# Designing a minibinder for an Aquirufa transposase IS200-like domain-containing protein

An exposed strand poses a double chemical problem: its polar backbone needs hydrogen-bond partners, while the nonpolar surface beside it needs cover from water. This site on an Aquirufa transposase IS200-like domain-containing protein presents both to a 63-residue minibinder. The structures and binding effects described here are all computed predictions, not measurements.

Target sequence: MNMSDSLIQIYVHAVWTTKNREPFILPELKDPLCKHIQAELEKMNCQLIIINSMPNRIHCLFSICSTKSISFIIKQIKGSSSRYINLQYSPPNKLEWQIGYAAFSVSKLALNKVYEYIKFQHDIHGFKSMDNK

Starting binder sequence: DEDEDDLGGDYNLLLDVEGKEYELRARNKSFKNIEVRIEDGLSAEEKEAIIKFLKMLGLKAIN

Predicted complex (target, then binder):
């Protein structure tokens, strides 16, 4: 057990995209996809804090309370989620993830800002100005 | 000013590009603008792949 990290939760902001950024994530697939990812994280003793699904991209913020590596966790949720969606929903365009991901370590001080960033991610890329200001 | 919520410091980033993992540093004054530093020791081919992948994710690369 690592003396410095034995009881510390690690917070991760993970980002990945669909194959070639194709818009495979139809609006009706968002909820089942996100619920599946949450359940898979919980099976690995991780806790989902927020997830946002765009047509071609996933942002999620989660905590890790296990010995599994970040790489293992992200590969597991990516692999199982595409399989689940394709088997359960048979979308007209098969959901396929681009190989790879980005994973940032997130401090406790940054959690609220990362949470807000992920919450409003679609507004940035949709080019529709939110009329919130 | 979109950088007014400066959280300071560099972040550790684990980047998986086509199955190859890189440990990189990223700088962010707010999470609207995450800049990833590309090490000079990487080959031109590796830098190009990393930059392309970061753009696919909506992130920026700096030298």
């Amino acid at each position: 057990m690592n003396m410095s990290d034995s009881l510390i939760q690690i917070y991760v902001h993970a980002v990945w995209t669909t194959k070639n950024r194709e818009p495979f994530i139809l609006p009706e697939l968002k909820d089942p996809l996100c619920k599946h990812i949450q359940a898979e994280l919980e099976k690995m003793n991780c806790q989902l804090i927020i997830i946002n699904s765009m047509p071609n991209r996933i942002h999620c913020l989660f905590s890790i309370c296990s010995t599994k590596s970040i790489s293992f966790i992200i590969k597991q949720i990516k692999g199982s989620s595409s399989r689940y969606i394709n088997l359960q929903y048979s979308p007209p365009n098969k959901l396929e993830w681009q190989i790879g991901y980005a994973a940032f370590s997130v401090s406790k001080l940054a959690l609220n800002k990362v949470y807000e960033y992920i919450k409003f991610q679609h507004d940035i890329h949709g080019f529709k100005s939110m009329d919130n200001k | 000013d979109e950088d007014e919520d400066d959280l300071g410091g560099d972040y550790n980033l684990l980047l998986d590009v086509e199955g190859k993992e890189y440990e990189l540093r990223a700088r962010n004054k707010s999470f609207k603008n995450i800049e990833v530093r590309i090490e000079d020791g990487l080959s031109a081919e590796e830098k190009e792949a990393i930059i392309k992948f970061l753009k696919m994710l909506g992130l920026k690369a700096i030298n």

In the starting binder, our first working design, Asn12, Leu14 and Asp16 of the first strand pair through their backbones with target Ser105, Ala103 and Tyr101. The binder's helix, loops and other strands touch the surrounding surface.

## 1. Position 18

Q: What happens on swapping glutamate 18 to tyrosine in a binder loop?

A: Predicted affinity holds about level. Glutamate only grazes target Ile99, whereas tyrosine rests against target Gln98. Small contacts come and go elsewhere, with no net benefit, and glutamate stays.

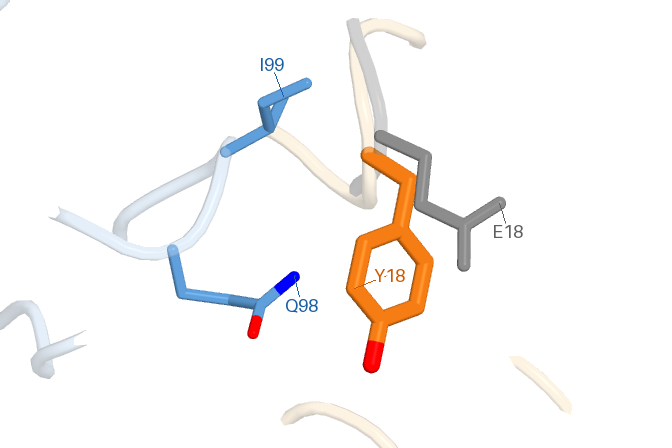
Glutamate 18 to tyrosine beside target Gln98 and Ile99, with the old side chain gray, the new one orange and target residues blue. Dashes in these pictures mark polar contacts in a single prediction; some don't hold up in repeat predictions, and the text doesn't count them.

## 2. Position 13

Q: How does leucine 13 to tyrosine fare in the first strand?

A: Predicted affinity falls sharply. Leucine lies across target Ala102, Ala103 and Phe104, but tyrosine keeps only Phe104. Its rigid, polar-tipped ring probably fits this nonpolar patch poorly, and a new salt bridge from binder Glu21 to target Lys75 does not compensate.

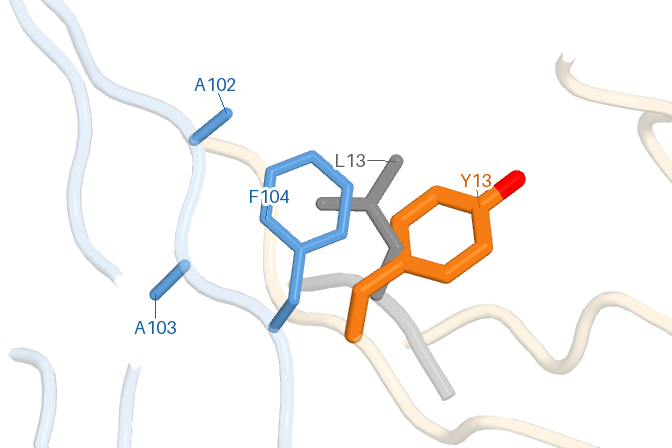
Leucine 13 to tyrosine with target Ala102, Ala103 and Phe104.

## 3. Position 56

Q: What about methionine 56 to glutamate in the helix?

A: The swap brings a fall in predicted affinity. Methionine reaches target Asn20, Arg21 and Gln98, while glutamate touches only Arg21. Despite their opposite charges, no salt bridge appears, so the binder seems to give up packing for little return.

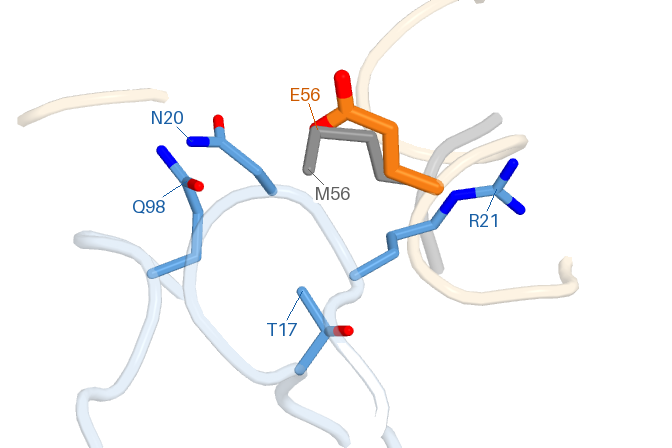
Methionine 56 to glutamate near target Asn20, Arg21 and Gln98.

## 4. Position 18

Q: What does glutamate 18 to isoleucine do in the loop?

A: Predicted affinity falls steeply. Both side chains merely brush target Ile99. Elsewhere, binder Leu14 gains target Ile70 and binder Met56 loses target Asn20, shifts that do not explain so large a loss.

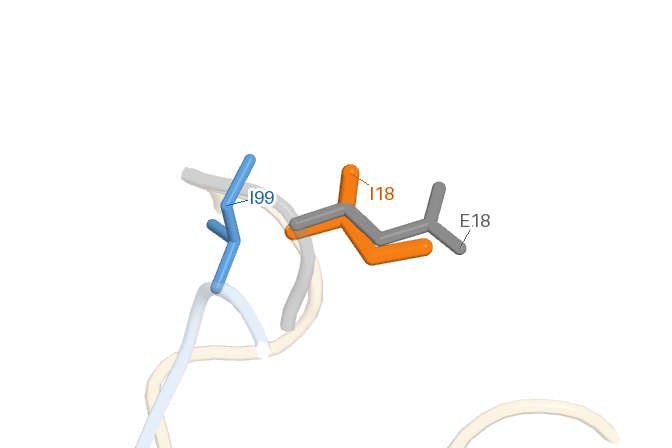
Glutamate 18 to isoleucine beside target Ile99.

## 5. Positions 5, 13, 53 and 56

Q: What comes of combining aspartate 5 to glutamate, leucine 13 to valine, phenylalanine 53 to leucine and methionine 56 to glutamate?

A: This variant's predicted affinity falls. Binder loop position 5 loses its faint touch on target Lys113, valine reaches only target Phe104, and binder Glu56 again keeps only target Arg21. In the helix, phenylalanine covers target Gly100 and Tyr101, but leucine covers just Gly100. Thinner packing is a likely cause, though the swaps' shares cannot be separated.

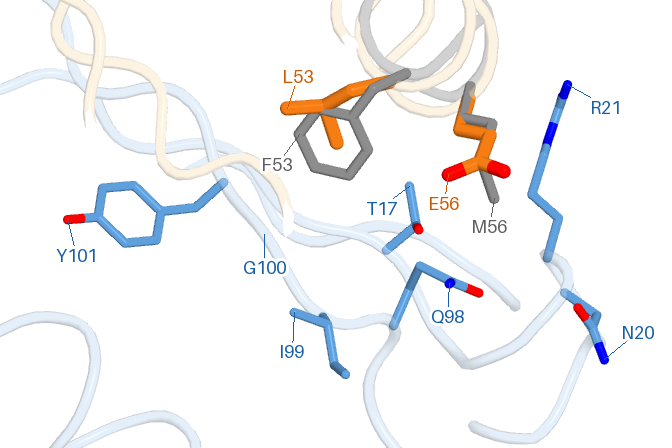
Methionine 56 to glutamate and phenylalanine 53 to leucine near target Arg21, Gln98, Gly100 and Tyr101.

## 6. Positions 13, 18, 53 and 57

Q: How do leucine 13 to tyrosine, glutamate 18 to isoleucine, phenylalanine 53 to methionine and leucine 57 to phenylalanine fare together?

A: There is a large fall in predicted affinity. The binder can no longer be placed reliably, so its new contacts are unknown. The original helix Leu57 nestles against target Val15, Trp16, Thr17 and Ala102, where a ring might be crowded, but the first two swaps are each very costly alone.

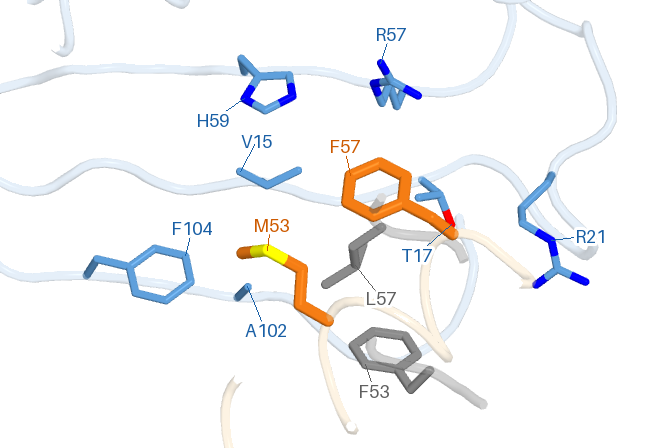
Leucine 57 to phenylalanine and phenylalanine 53 to methionine with target Val15, Thr17, Ala102 and Phe104.

## 7. Positions 13, 16, 53 and 56

Q: What follows from leucine 13 to methionine, aspartate 16 to asparagine, phenylalanine 53 to methionine and methionine 56 to glutamine?

A: Predicted affinity falls. Asparagine preserves the strand pairing, but binder Met13 loses target Ala103 and binder Met53 loses target Tyr101. Glutamine trades the old packing at position 56 for a backbone hydrogen bond with target Arg21. The flexible methionines may match the surface less closely, although no single swap can be blamed.

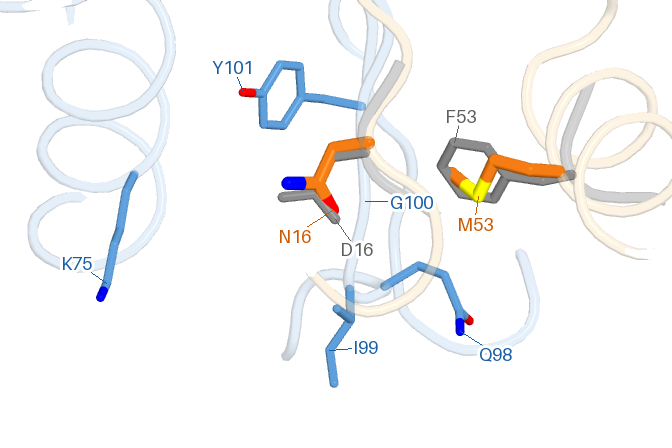
Aspartate 16 to asparagine and phenylalanine 53 to methionine near target Lys75, Gly100 and Tyr101.

## 8. Position 53

Q: What is the effect of phenylalanine 53 to histidine alone?

A: Predicted affinity falls a long way. Phenylalanine sits over target Gly100 and Tyr101, whereas histidine only skims target Ile99. Glycine leaves its backbone open to a flat, nonpolar face, which the smaller, more polar ring probably cannot supply.

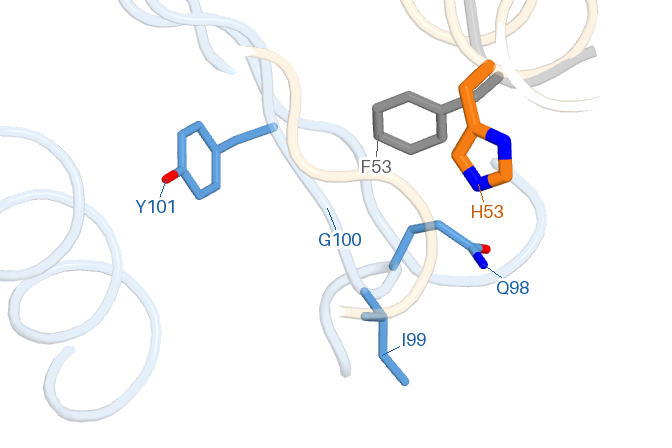
Phenylalanine 53 to histidine with target Ile99, Gly100 and Tyr101.

## 9. Positions 7, 28, 31 and 56

Q: What comes of combining leucine 7 to isoleucine, asparagine 28 to glutamine, phenylalanine 31 to arginine and methionine 56 to glutamate?

A: Predicted affinity rises, and all four swaps enter the working design. In the binder's second strand, glutamine lightly touches target Lys113, Val114 and Tyr117, where asparagine has no lasting contact. Binder Tyr11 also gains target Ala110.

Yet the binder's loops loosen. Isoleucine only grazes target Lys113, which leucine rests against, and arginine trades phenylalanine's packing against target Lys113 and Tyr117 for a faint touch on Tyr117. Binder Glu56, unfavorable alone in the starting design, again keeps only target Arg21. The contacts do not clearly explain the gain, and credit belongs to the combination.

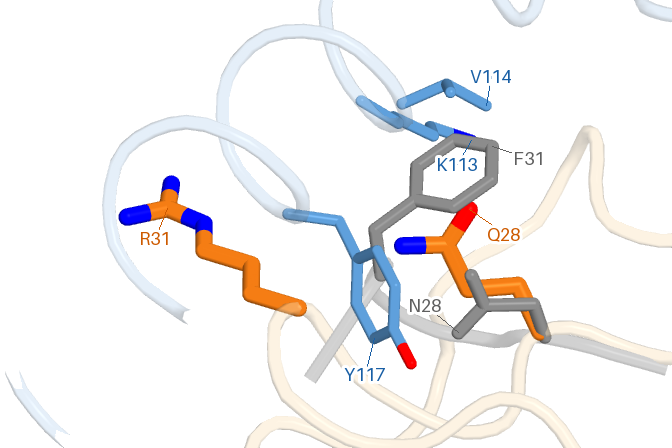
Phenylalanine 31 to arginine and asparagine 28 to glutamine near target Lys113, Val114 and Tyr117, with the old binder superimposed on the new pose.

## 10. Position 16

Q: How does the new working design respond to aspartate 16 to asparagine?

A: Predicted affinity is essentially unchanged, so aspartate stays. Both residues lie against target Gly100 and Tyr101 and pair with the Tyr101 backbone. That hydrogen bond needs no side-chain charge, which may explain the tolerance.

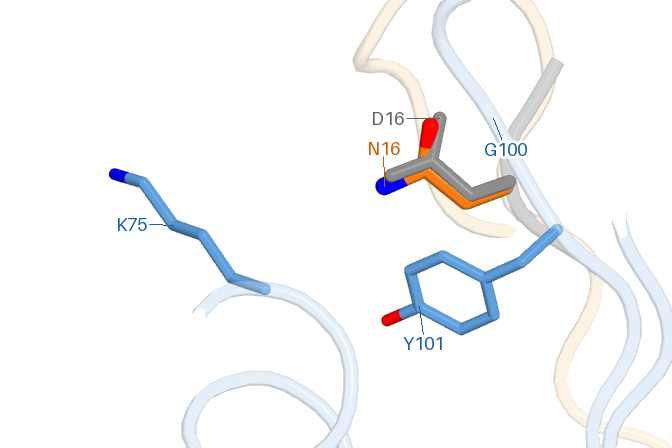
Aspartate 16 to asparagine beside target Lys75, Gly100 and Tyr101.

## 11. Position 57

Q: What does leucine 57 to valine do in the helix?

A: It causes a steep fall in predicted affinity. Valine keeps target Val15 and Thr17 but loses Trp16 and Ala102. One carbon shorter, it probably cannot span this patch, and its branch next to the backbone is generally less suited to a helix.

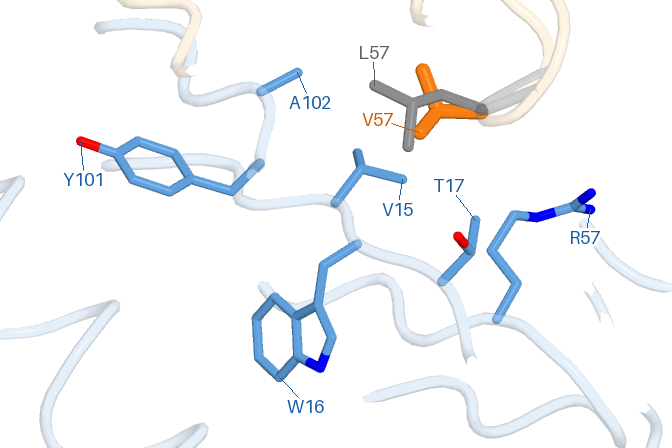
Leucine 57 to valine with target Val15, Trp16, Thr17 and Ala102.

## 12. Positions 13, 18, 28 and 34

Q: What happens with leucine 13 to alanine, glutamate 18 to lysine, glutamine 28 to lysine and isoleucine 34 to phenylalanine?

A: Together they make predicted affinity fall. Binder Lys28 hydrogen-bonds to the backbone of target Lys113 and leans on Tyr117, while binder Lys18 only brushes target Ile99. In the third strand, phenylalanine keeps target Phe104 and exchanges target Tyr117 for His13. Alanine loses target Ala102 and Ala103, which may outweigh the added contacts, though this variant does not isolate it.

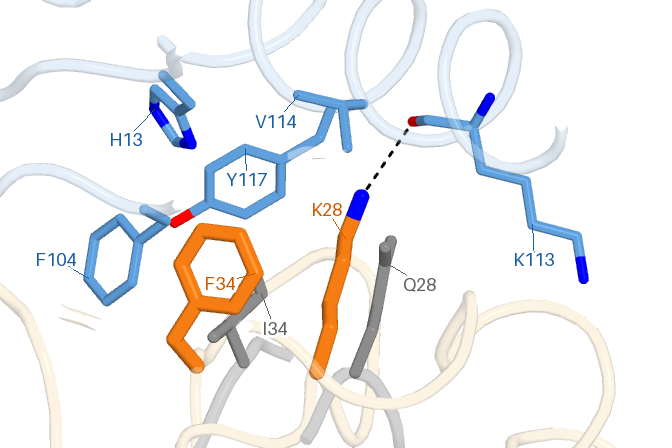
Isoleucine 34 to phenylalanine and glutamine 28 to lysine near target His13, Phe104, Lys113 and Tyr117.

## 13. Position 57

Q: How does leucine 57 to isoleucine fare?

A: Predicted affinity falls, though less than with valine. Isoleucine also holds target Val15 and Thr17 while losing Trp16 and Ala102. Since it has the same atoms as leucine, the position of the branch appears to matter as well as size.

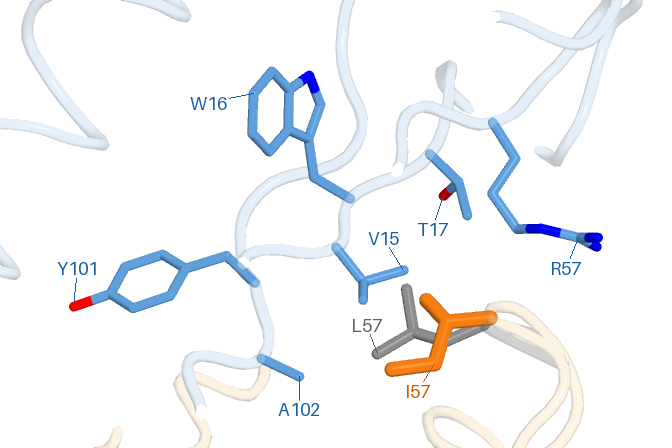
Leucine 57 to isoleucine with target Val15, Trp16, Thr17 and Ala102.

## 14. Position 9

Q: What about glycine 9 to valine in the first strand?

A: Predicted affinity rises, and valine joins the working design. Glycine makes no lasting contact, whereas valine settles against target Lys113. Lysine's hydrocarbon stem can partner a nonpolar group, and valine favors strands, so both packing and a steadier backbone may contribute. The gain comes even though binder Leu57 loses target Ala102.

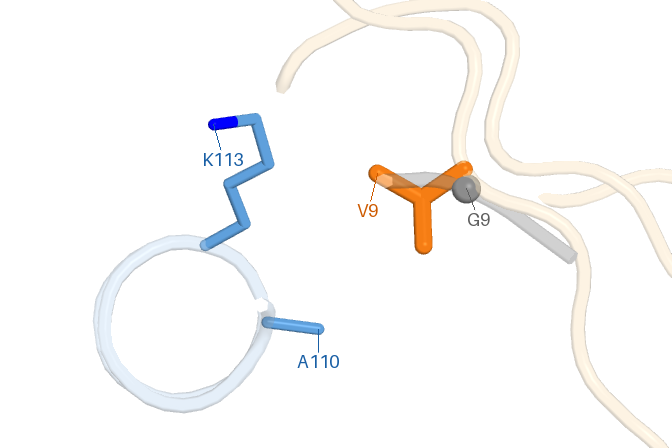
Glycine 9 to valine beside target Ala110 and Lys113.

## 15. Position 13

Q: What is the effect of leucine 13 to alanine alone?

A: The result is a fall in predicted affinity. Alanine retains target Phe104 but gives up Ala102 and Ala103, and contacts gained elsewhere do not make up for it. Tyrosine, valine and methionine also cover only part of this patch, suggesting that leucine's shape matches it particularly well.

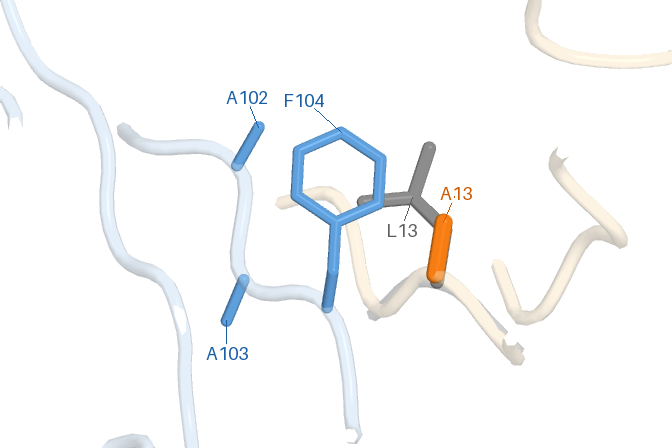
Leucine 13 to alanine with target Ala102, Ala103 and Phe104.

## 16. Position 58

Q: What does glycine 58 to aspartate do in the loop after the helix?

A: Predicted affinity hardly moves, and glycine stays. Glycine just grazes target Arg57, while aspartate forms salt bridges with target Arg21 and Arg57 and touches His125. The cost of stripping water from the charges, or of losing glycine's backbone freedom, may cancel the benefit.

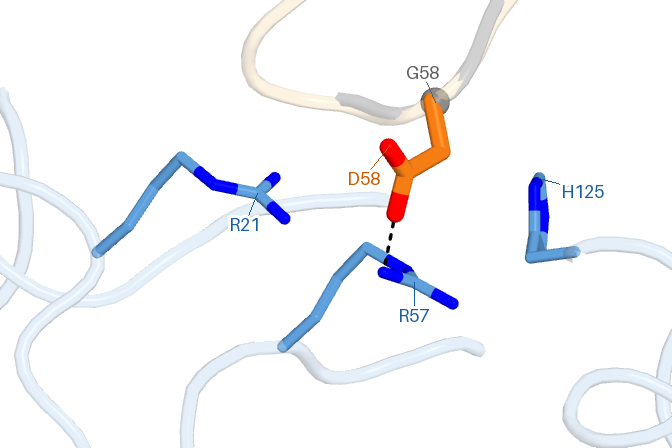
Glycine 58 to aspartate near target Arg21, Arg57 and His125.

## 17. Positions 13, 14, 21 and 53

Q: How do leucine 13 to phenylalanine, leucine 14 to alanine, glutamate 21 to alanine and phenylalanine 53 to tyrosine fare together?

A: Predicted affinity falls sharply, and the binder's placement is too uncertain to assign contacts. The swaps enlarge two packing residues, trim one in the paired strand and remove the second-strand side chain that hydrogen-bonds to target Ser71. Any of them could contribute.

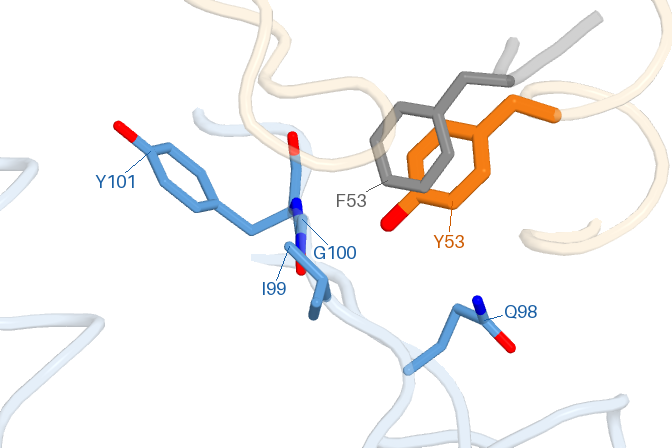
Phenylalanine 53 to tyrosine with target Gln98, Ile99, Gly100 and Tyr101.

## What this target wants

The best design carries leucine 7 to isoleucine, glycine 9 to valine, asparagine 28 to glutamine, phenylalanine 31 to arginine and methionine 56 to glutamate. Its predicted affinity is far above the starting binder's, and its interface is modelled with confidence.

Final binder sequence: DEDEDDIGVDYNLLLDVEGKEYELRARQKSRKNIEVRIEDGLSAEEKEAIIKFLKELGLKAIN

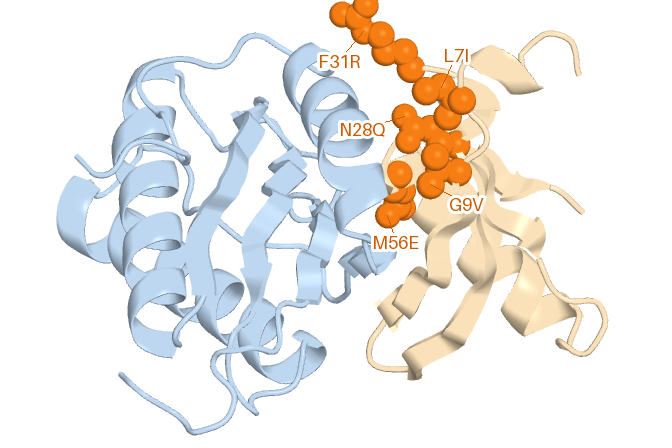
The whole final complex, with the target pale blue, the binder pale orange and side chains that differ from the start as orange spheres.

The predictions favor a binder strand whose backbone at positions 12, 14 and 16 pairs with target Ser105, Ala103 and Tyr101, with either aspartate or asparagine at 16. Around it they favor closely fitted nonpolar side chains: binder Leu13 across target Ala102 to Phe104, binder Phe53 over target Gly100 and Tyr101, and binder Leu57 against target Val15 to Thr17. Binder Tyr11, Ala26, Ile34 and Leu59 also surround target Phe104.

Toward the target's helix, they favor a small nonpolar side chain, valine, at binder position 9 against target Lys113. Binder Ile7, Gln28, Arg31 and Glu56 are supported only as a set. In the final model, Ile7 also meets target Lys113 and Arg31 lies against target Phe120.

The predictions argue against shrinking binder Leu13 or replacing it with tyrosine, and against histidine at 53, valine or isoleucine at 57, and isoleucine at 18. Added salt bridges at 58 bring no predicted gain, suggesting that fit matters more here than extra charge pairing.